# Mutating a minibinder against a Roadblock/LAMTOR2 domain

The surface this binder covers is an exposed beta strand with helices on either side. One flank offers leucines among polar side chains, while the other carries a hydrophobic patch bordered by glutamates. It belongs to a Roadblock/LAMTOR2 domain-containing protein from unclassified Planctomycetota.

Target sequence, possibly one domain of the protein: MTINKIARTVFDSFQNSDIVLTILDRGGSYVSNKVEVFERVFSRQELLANLCGRIDDGCEPLLAQIGDYAVAATGFSANGSFGGYAVMLLPGCNLEKAVGCSDFIEIILSQITLLAERAVQDSQVPGLDYQAQLQTESVLN

Starting minibinder, 72 residues: QESLRLLKALREVEEELEDQEEGAEVIWTYANDGDTEVIIVRFDRRVIRRLKRMLRKEREREEEEEEEEEEQ

Backbone model:
């Protein structure tokens, strides 16, 4: 399962919003619907690593302010294990405003994690691809 | 400014939760490119509810001070 499929599912649900969404795997690879904005905000690599590290330690979900952006971030599960991170940037919104609409942000984060988990489940369709996956797992042991 | 109001509110929430032995991971501030600050808050309903209350109190206090200054 790649983060590209997860990202596509999530981004399709938010096509007409100004929200900047980014899906990351455990290795630090990511896909964003507005990669230029994401990379500008996280131009310092240690900020992203710090947020991900806090999520790894169980401090999730998170709200943050970085420059002019409110940031919401959480981890999501895939097949009963940790699948990656979802990061949401709210342009034109500072942390105080984000706190004021926190119920809405919480709902969005919940939708993102559910869509991500569903995308992982849907990618494990039985059939010809299933048999190829079984052979791969046998070789890896 | 807005950052100072937010940081004051966050400190008050942190102290309130500490007295109840419910700890909160409230603030991580970085020195970075120029004056950009980074603030990280745990998205916990109890933390957020208290933060909303404290931010409203600070905003009302600031509005009262502005009205007094304009009348002088």
């Amino acid at each position: 399962m790649t983060i590209n499929k997860i990202a596509r599912t999530v981004f399709d649900s938010f096509q007409n919003s100004d929200i900047v969404l980014t899906i990351l795997d455990r290795g630090g690879s990511y896909v964003s619907n507005k990669v230029e904005v994401f990379e500008r905000v996280f131009s310092r690599q240690e900020l992203l690593a710090n947020l991900c590290g806090r999520i790894d330690d169980g401090c999730e979900p998170l709200l943050a302010q970085i420059g002019d952006y409110a940031v919401a971030a959480t981890g999501f599960s895939a097949n009963g294990s940790f699948g990656g991170y979802a990061v949401m940037l709210l342009p034109g919104c500072n942390l105080e405003k984000a706190v004021g609409c926190s119920d809405f942000i919480e709902i969005i984060l919940s939708q993102i994690t559910l869509l991500a988990e569903r995308a992982v489940q849907d990618s494990q369709v039985p059939g010809l691809d299933y048999q190829a996956q079984l052979q791969t797992e046998s070789v890896l042991n | 400014q807005e950052s100072l109001r937010l940081l004051k509110a966050l400190r008050e929430v942190e102290e309130e939760l500490e007295d109840q032995e419910e700890g909160a991971e409230v603030i991580w501030t970085y020195a970075n490119d120029g004056d950009t600050e980074v603030i990280i808050v745990r998205f916990d309903r109890r933390v957020i509810r208290r933060l909303k209350r404290m931010l409203r109190k600070e905003r009302e206090r600031e509005e009262e001070e502005e009205e007094e200054e304009e009348e002088q």

All structures and binding effects described here came from computation, not experiment.

In the starting model, the binder's second strand and the following loop paired with the target's backbone at Q65, L63 and P61. The binder's first strand lay over target L47, N50 and R54, and its two helices covered the opposite flank, around L95, E96 and V99.

A script chose the mutations. Each design was made from, and compared with, the best one so far, called the reference. Initially that was the starting design. All mutations were in the binder.

## F43E

F43E, in the loop after the second strand, lowered predicted affinity. The phenylalanine had nestled among target P61, L62, L63, S102, I105, E106 and L109. A charge probably suited this largely hydrophobic pocket poorly, though the mutant could not be placed reliably on the target.

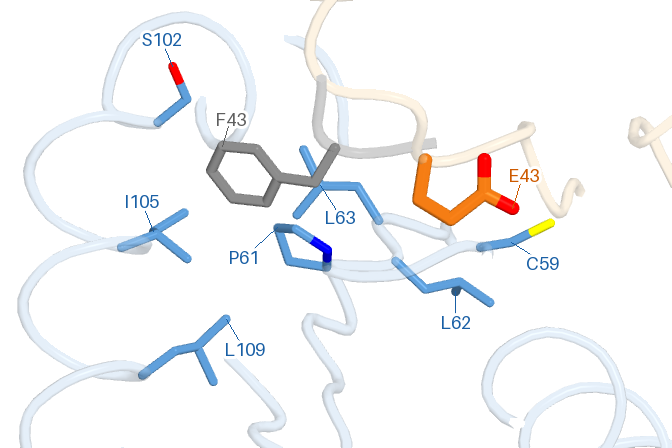
F43E, with the old side chain in gray, the new one in orange and target residues including P61, L63 and I105 in blue. The close-ups each come from a single predicted structure, whose polar contacts are dashed; the text goes by what most predictions agree on, which may be fewer bonds.

## L6E

With L6E in the first helix, predicted affinity was far lower. The leucine had rested against target L95, a nonpolar pairing that glutamate would be expected to spoil. No trustworthy model of the new complex emerged to confirm this.

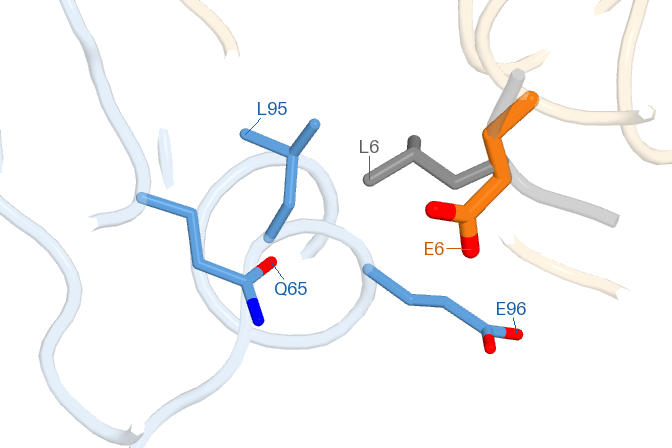
L6E beside target Q65, L95 and E96.

## D33M

D33M, in the first strand, was predicted to be highly advantageous. Aspartate had made no lasting contact, whereas methionine lay against target E46, L47 and N50. Its long, uncharged side chain plausibly covered surface that a short acid could not.

Other contacts shifted too. Binder T36 met target L47 and I66, and binder R42 hydrogen-bonded to the backbone of target G58, while binder W28 and Y30 let go of target R54 and N50, respectively. This design became the reference.

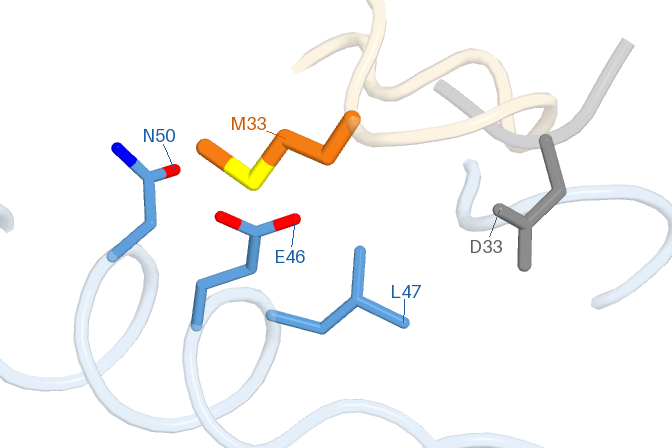
D33M with target E46, L47 and N50, the old binder superimposed on the new pose.

## E2D+M33N

E2D+M33N gave much lower predicted affinity. The shorter, polar asparagine kept none of methionine's contacts with target E46, L47 and N50. In the first helix, binder E2 had only grazed target N94, and its replacement sat near the like charge of target E96. Either change could have contributed.

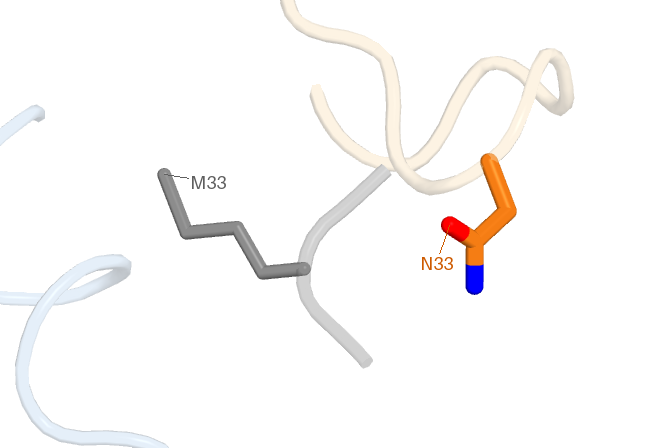
M33N, with the old binder overlaid on the new pose and no target residue near enough to draw.

## F43E+Q72D

The pair F43E+Q72D was predicted to be severely damaging. Binder E43 retained the backbone hydrogen bond to target P61, but lost packing against the helix side of the pocket and brought its charge near target E106. The binder's last residue made no steady contact before or after, so F43E was the likelier cause.

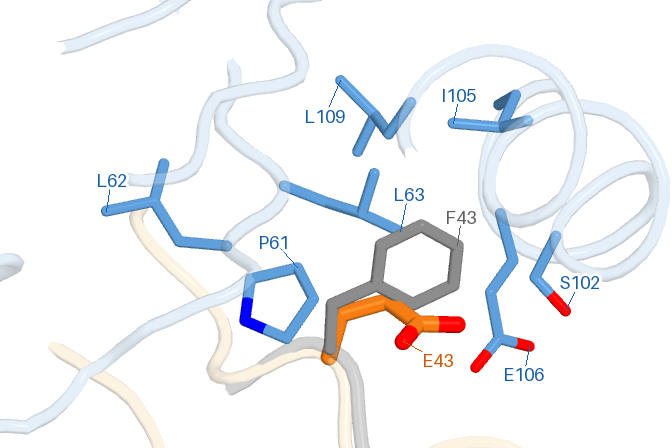
F43E among target P61, L63, I105 and E106.

## F43E on the D33M background

F43E without the terminal mutation also left predicted affinity far lower, showing that it was sufficient alone. Contacts with target S102, I105 and L109 disappeared, and the glutamate again lay near target E106. Lost packing and charge repulsion probably acted together.

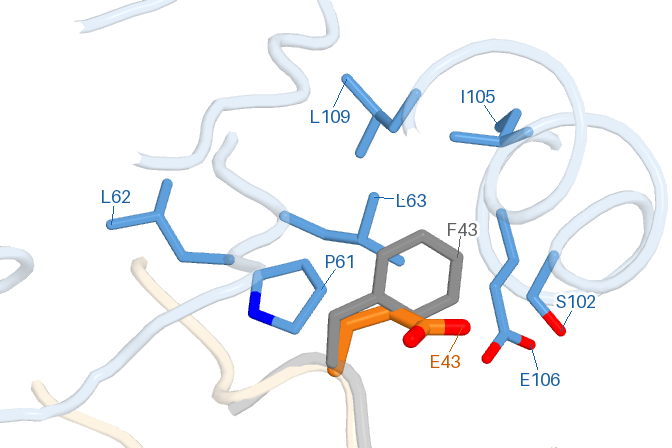
F43E with target S102, I105, E106 and L109.

## L51M+L55E

After L51M+L55E in the second helix, predicted affinity was much lower. Both leucines had touched target V99, and binder L55 also met target E96. An acid at position 55 could have both weakened the hydrophobic contact and repelled E96, but the mutant's placement was uncertain and neither mutation was tested alone.

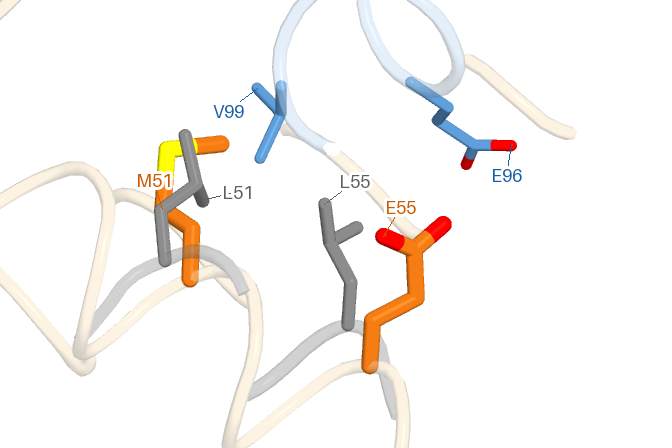
L51M+L55E next to target E96 and V99.

## R5M+R59E

R5M+R59E, one mutation in each helix, was predicted to be damaging. Both arginines had formed salt bridges with target E96. Binder M5 merely brushed that glutamate, and E59 found no stable partner. Binder E2 also ended up near E96, suggesting that favorable charge pairing had given way to repulsion.

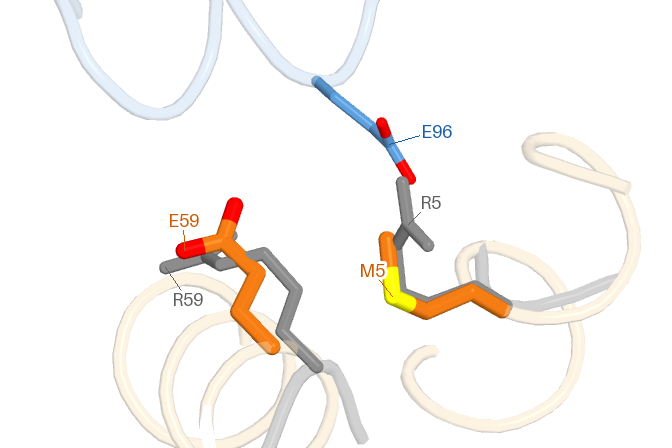
R5M+R59E around target E96.

## R42I+L55F

Combining R42I in the second strand with L55F lowered predicted affinity sharply. Isoleucine still touched target C59 but could not reproduce arginine's hydrogen bond to the target G58 backbone. Phenylalanine kept leucine's contacts with target E96 and V99, yet binder R59 lost its salt bridge to E96. These polar losses may have outweighed new hydrogen bonds to target R44 and R54.

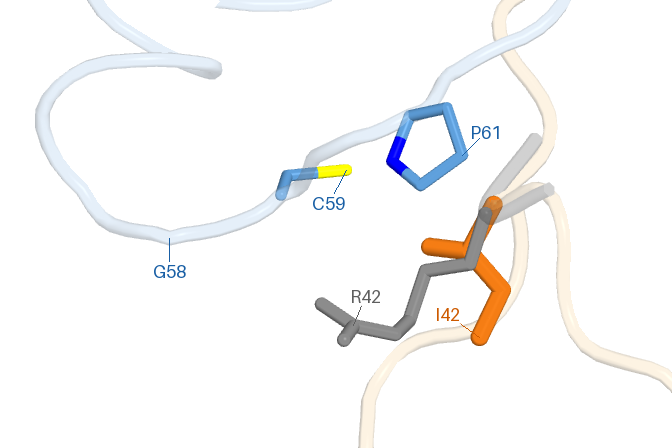
R42I alongside target G58, C59 and P61.

## M33K+F43L

For M33K+F43L, predicted affinity was far lower. Lysine, although long and flexible like methionine, did not settle on target E46, L47 and N50, so length alone seemed insufficient there. Leucine stayed in the pocket at position 43 but no longer reached target S102, I105 or L109. Both sites lost packing, and their shares of the effect could not be separated.

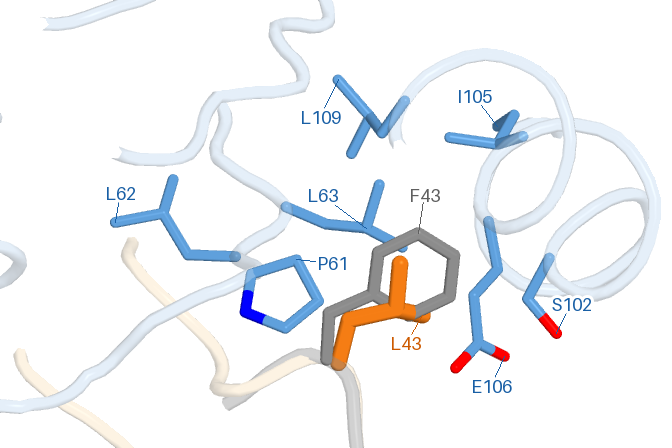
F43L with target P61, L63, S102, I105 and L109.

## T36I

T36I, in the second strand, was predicted to be tolerated, with little change either way. Isoleucine touched the same target residues as threonine, L47 and I66. Both side chains branch close to the backbone, and that shape may have mattered more than threonine's hydroxyl. The reference kept T36.

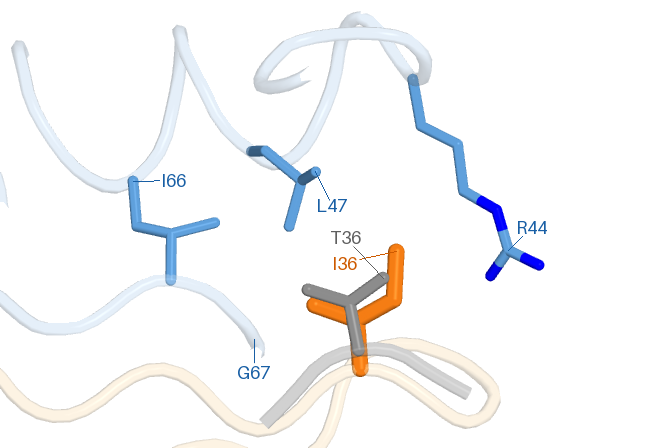
T36I near target R44, L47, I66 and G67.

## V41F

V41F, further along that strand, was predicted to be very damaging. The backbone hydrogen bond to target L63 survived, and the ring added contacts with target L63, L95 and V99. Elsewhere, binder M33 lost target N50, T36 lost target L47, and R42 lost its bond to target G58. The extra bulk may have nudged the binder out of its fit.

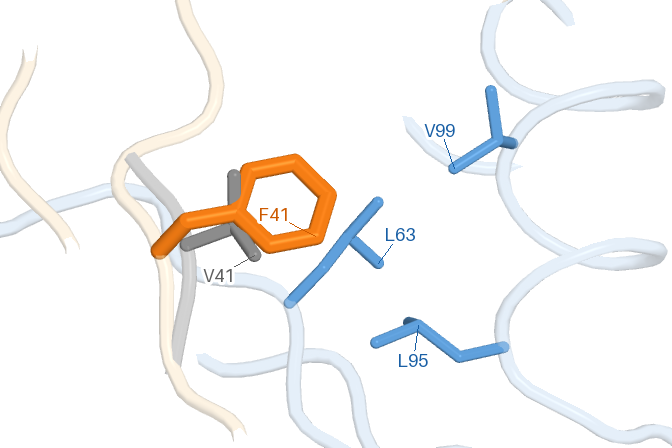
V41F facing target L63, L95 and V99.

## I39M+R42L

I39M+R42L made predicted affinity much lower. Binder I39 had paired with the backbone of target Q65 and leaned on L95, while binder R42 had engaged target G58 and C59. Methionine favors strands less than isoleucine, and leucine's side chain cannot hydrogen-bond. Without a dependable pose, both explanations remained tentative.

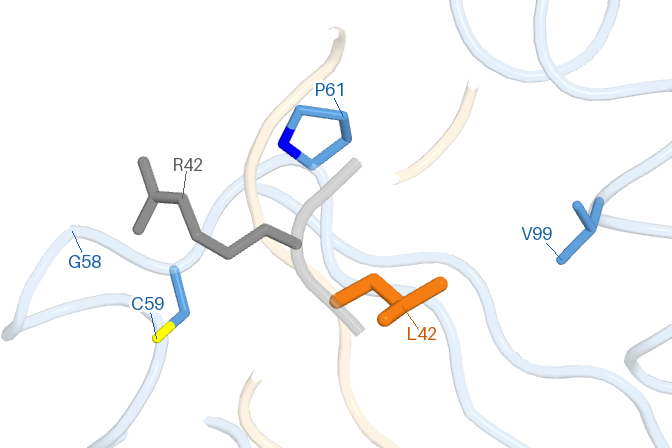
R42L with target G58, C59, P61 and V99.

## M33S+T36Y

M33S+T36Y was strongly damaging in the prediction. The small serine gave up the target's E46, L47 and N50 patch and only skimmed R44. Tyrosine lay against target I66 and G67, leaving L47 to binder V38. The result fitted a need for methionine's packing, though the tyrosine may have carried its own cost.

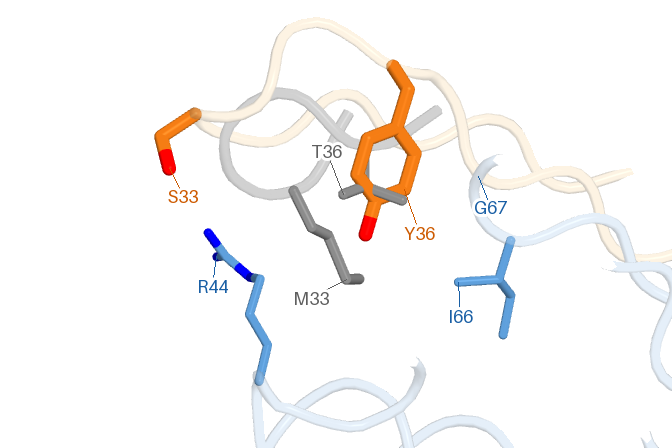
M33S+T36Y with target R44, I66 and G67, the old binder aligned to the new pose.

## E2A+F43Y

With E2A+F43Y, predicted affinity fell far below the reference. Alanine removed only a faint contact with target N94. Tyrosine gained a hydrogen bond to the backbone of target S102 but lost I105 and L109, and binder K52 lost its own bond to S102. The added hydroxyl probably fitted the pocket poorly, although E2A could not be ruled out.

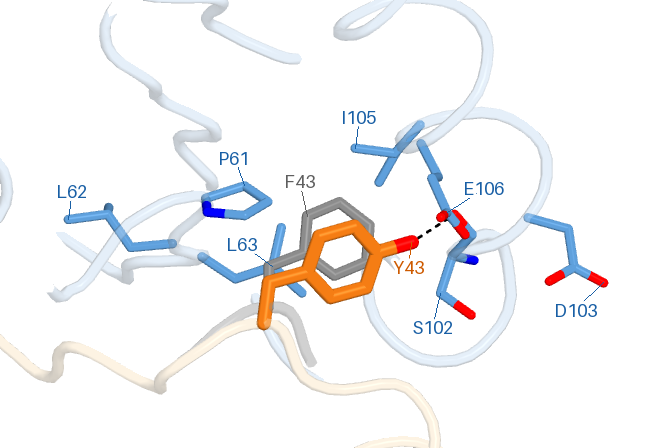
F43Y amid target L63, S102, D103, I105 and E106.

## V41L

V41L added just one carbon, and predicted affinity was far lower. Leucine kept the backbone bond and gained packing with target L63 and L95, but binder M33, T36 and L55 lost touch with target E46, L47 and V99, respectively. As with phenylalanine, a larger side chain here seemed to gain local contact at the expense of the wider interface.

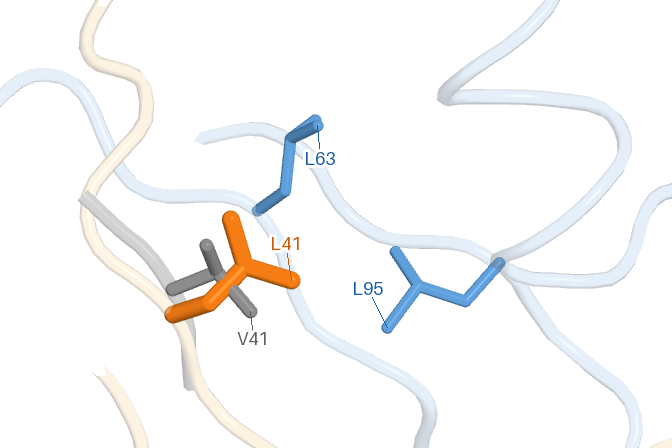
V41L beside target L63 and L95.

## F43I

F43I resulted in lower predicted affinity. Isoleucine held on to target P61, L62 and L63 but not S102, I105, E106 or L109. Hydrophobicity alone was apparently not enough, and spanning the pocket seemed to require the ring's reach.

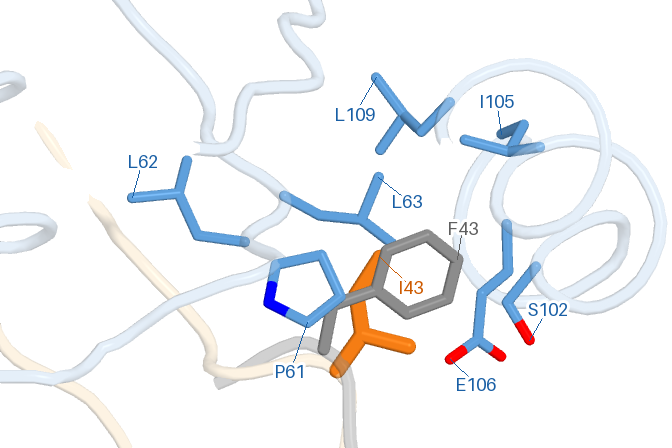
F43I with target P61, L62, L63, I105 and L109.

## L6M+V26G

L6M+V26G was predicted to be advantageous. Methionine preserved the contact with target L95 and extended to E96. In a binder loop, V26 had made no persistent contact, whereas G26 formed a backbone hydrogen bond with target R54, perhaps helped by glycine's flexibility. Binder T29 also met R54, while R42 lost its bond to target G58.

Neither mutation was tested alone, so the credit belonged to the pair. Both joined D33M in the new reference.

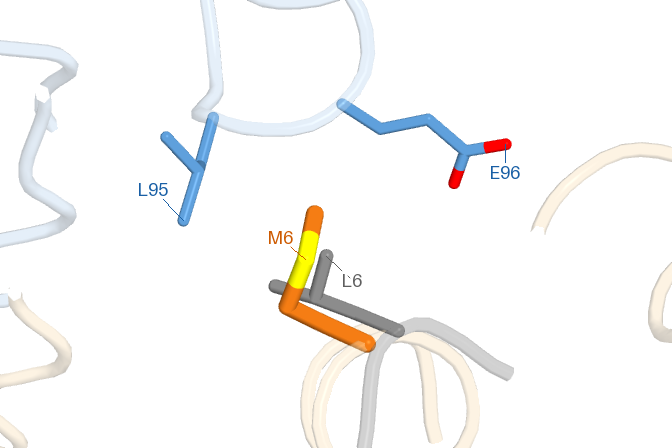
L6M against target L95 and E96.

## F43E on the L6M+V26G+D33M background

F43E in the updated reference again gave far lower predicted affinity. The backbone bond to target P61 persisted, but packing with target L62, S102, I105 and E106 was lost, and the acid sat close to E106. Binder G26 also lost its bond to target R54. The pocket's apparent dislike of glutamate had held in every background, and the reference stood.

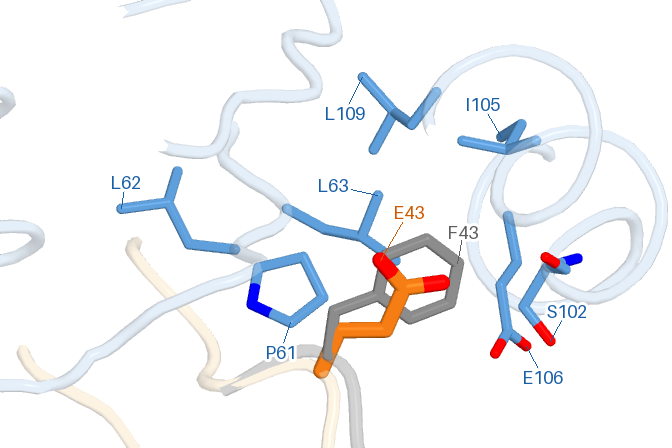
F43E surrounded by target P61, L62, L63, S102 and E106.

## The final design

The best design overall was L6M+V26G+D33M, with a confidently modelled interface and far higher predicted affinity than the start.

Final sequence: QESLRMLKALREVEEELEDQEEGAEGIWTYANMGDTEVIIVRFDRRVIRRLKRMLRKEREREEEEEEEEEEQ

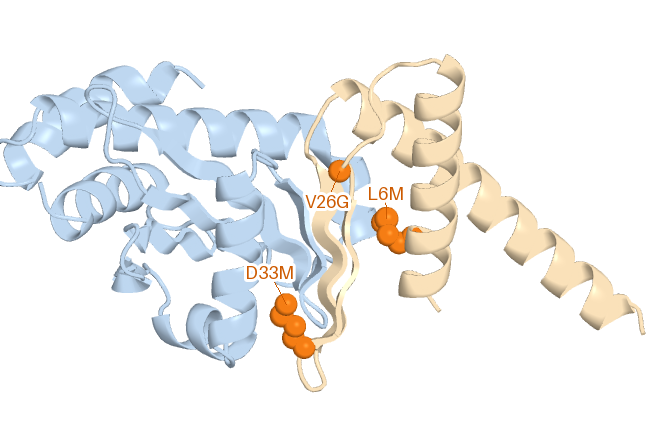
The final complex, with the target in pale blue, the binder in pale orange and the side chains changed by L6M+V26G+D33M as orange spheres.

## What this target wants from a binder

The predictions favored a binder that paired its backbone with the target's exposed strand, through positions 37, 39, 41 and 43, and covered both flanks. Position 43 was best served by phenylalanine, which bridged from target P61 and L63 to the helix bearing I105. Glutamate and isoleucine fared worse alone, as did leucine and tyrosine in double mutants.

On one flank, methionine at binder position 33 gave the clearest predicted gain, covering target E46, L47 and N50, and position 36 accepted threonine or isoleucine. On the other, the models favored nonpolar side chains at binder positions 6, 51 and 55 over target L95 and V99, with arginines at 5 and 59 beside target E96. Methionine at 6 and glycine at 26 helped as a pair.

The predictions argued against acids facing the hydrophobic patches or target E96 and E106, and against enlarging binder V41, even when that added contacts. Designs replacing binder R42, or putting polar residues in place of M33, also fared poorly, though always alongside a second mutation.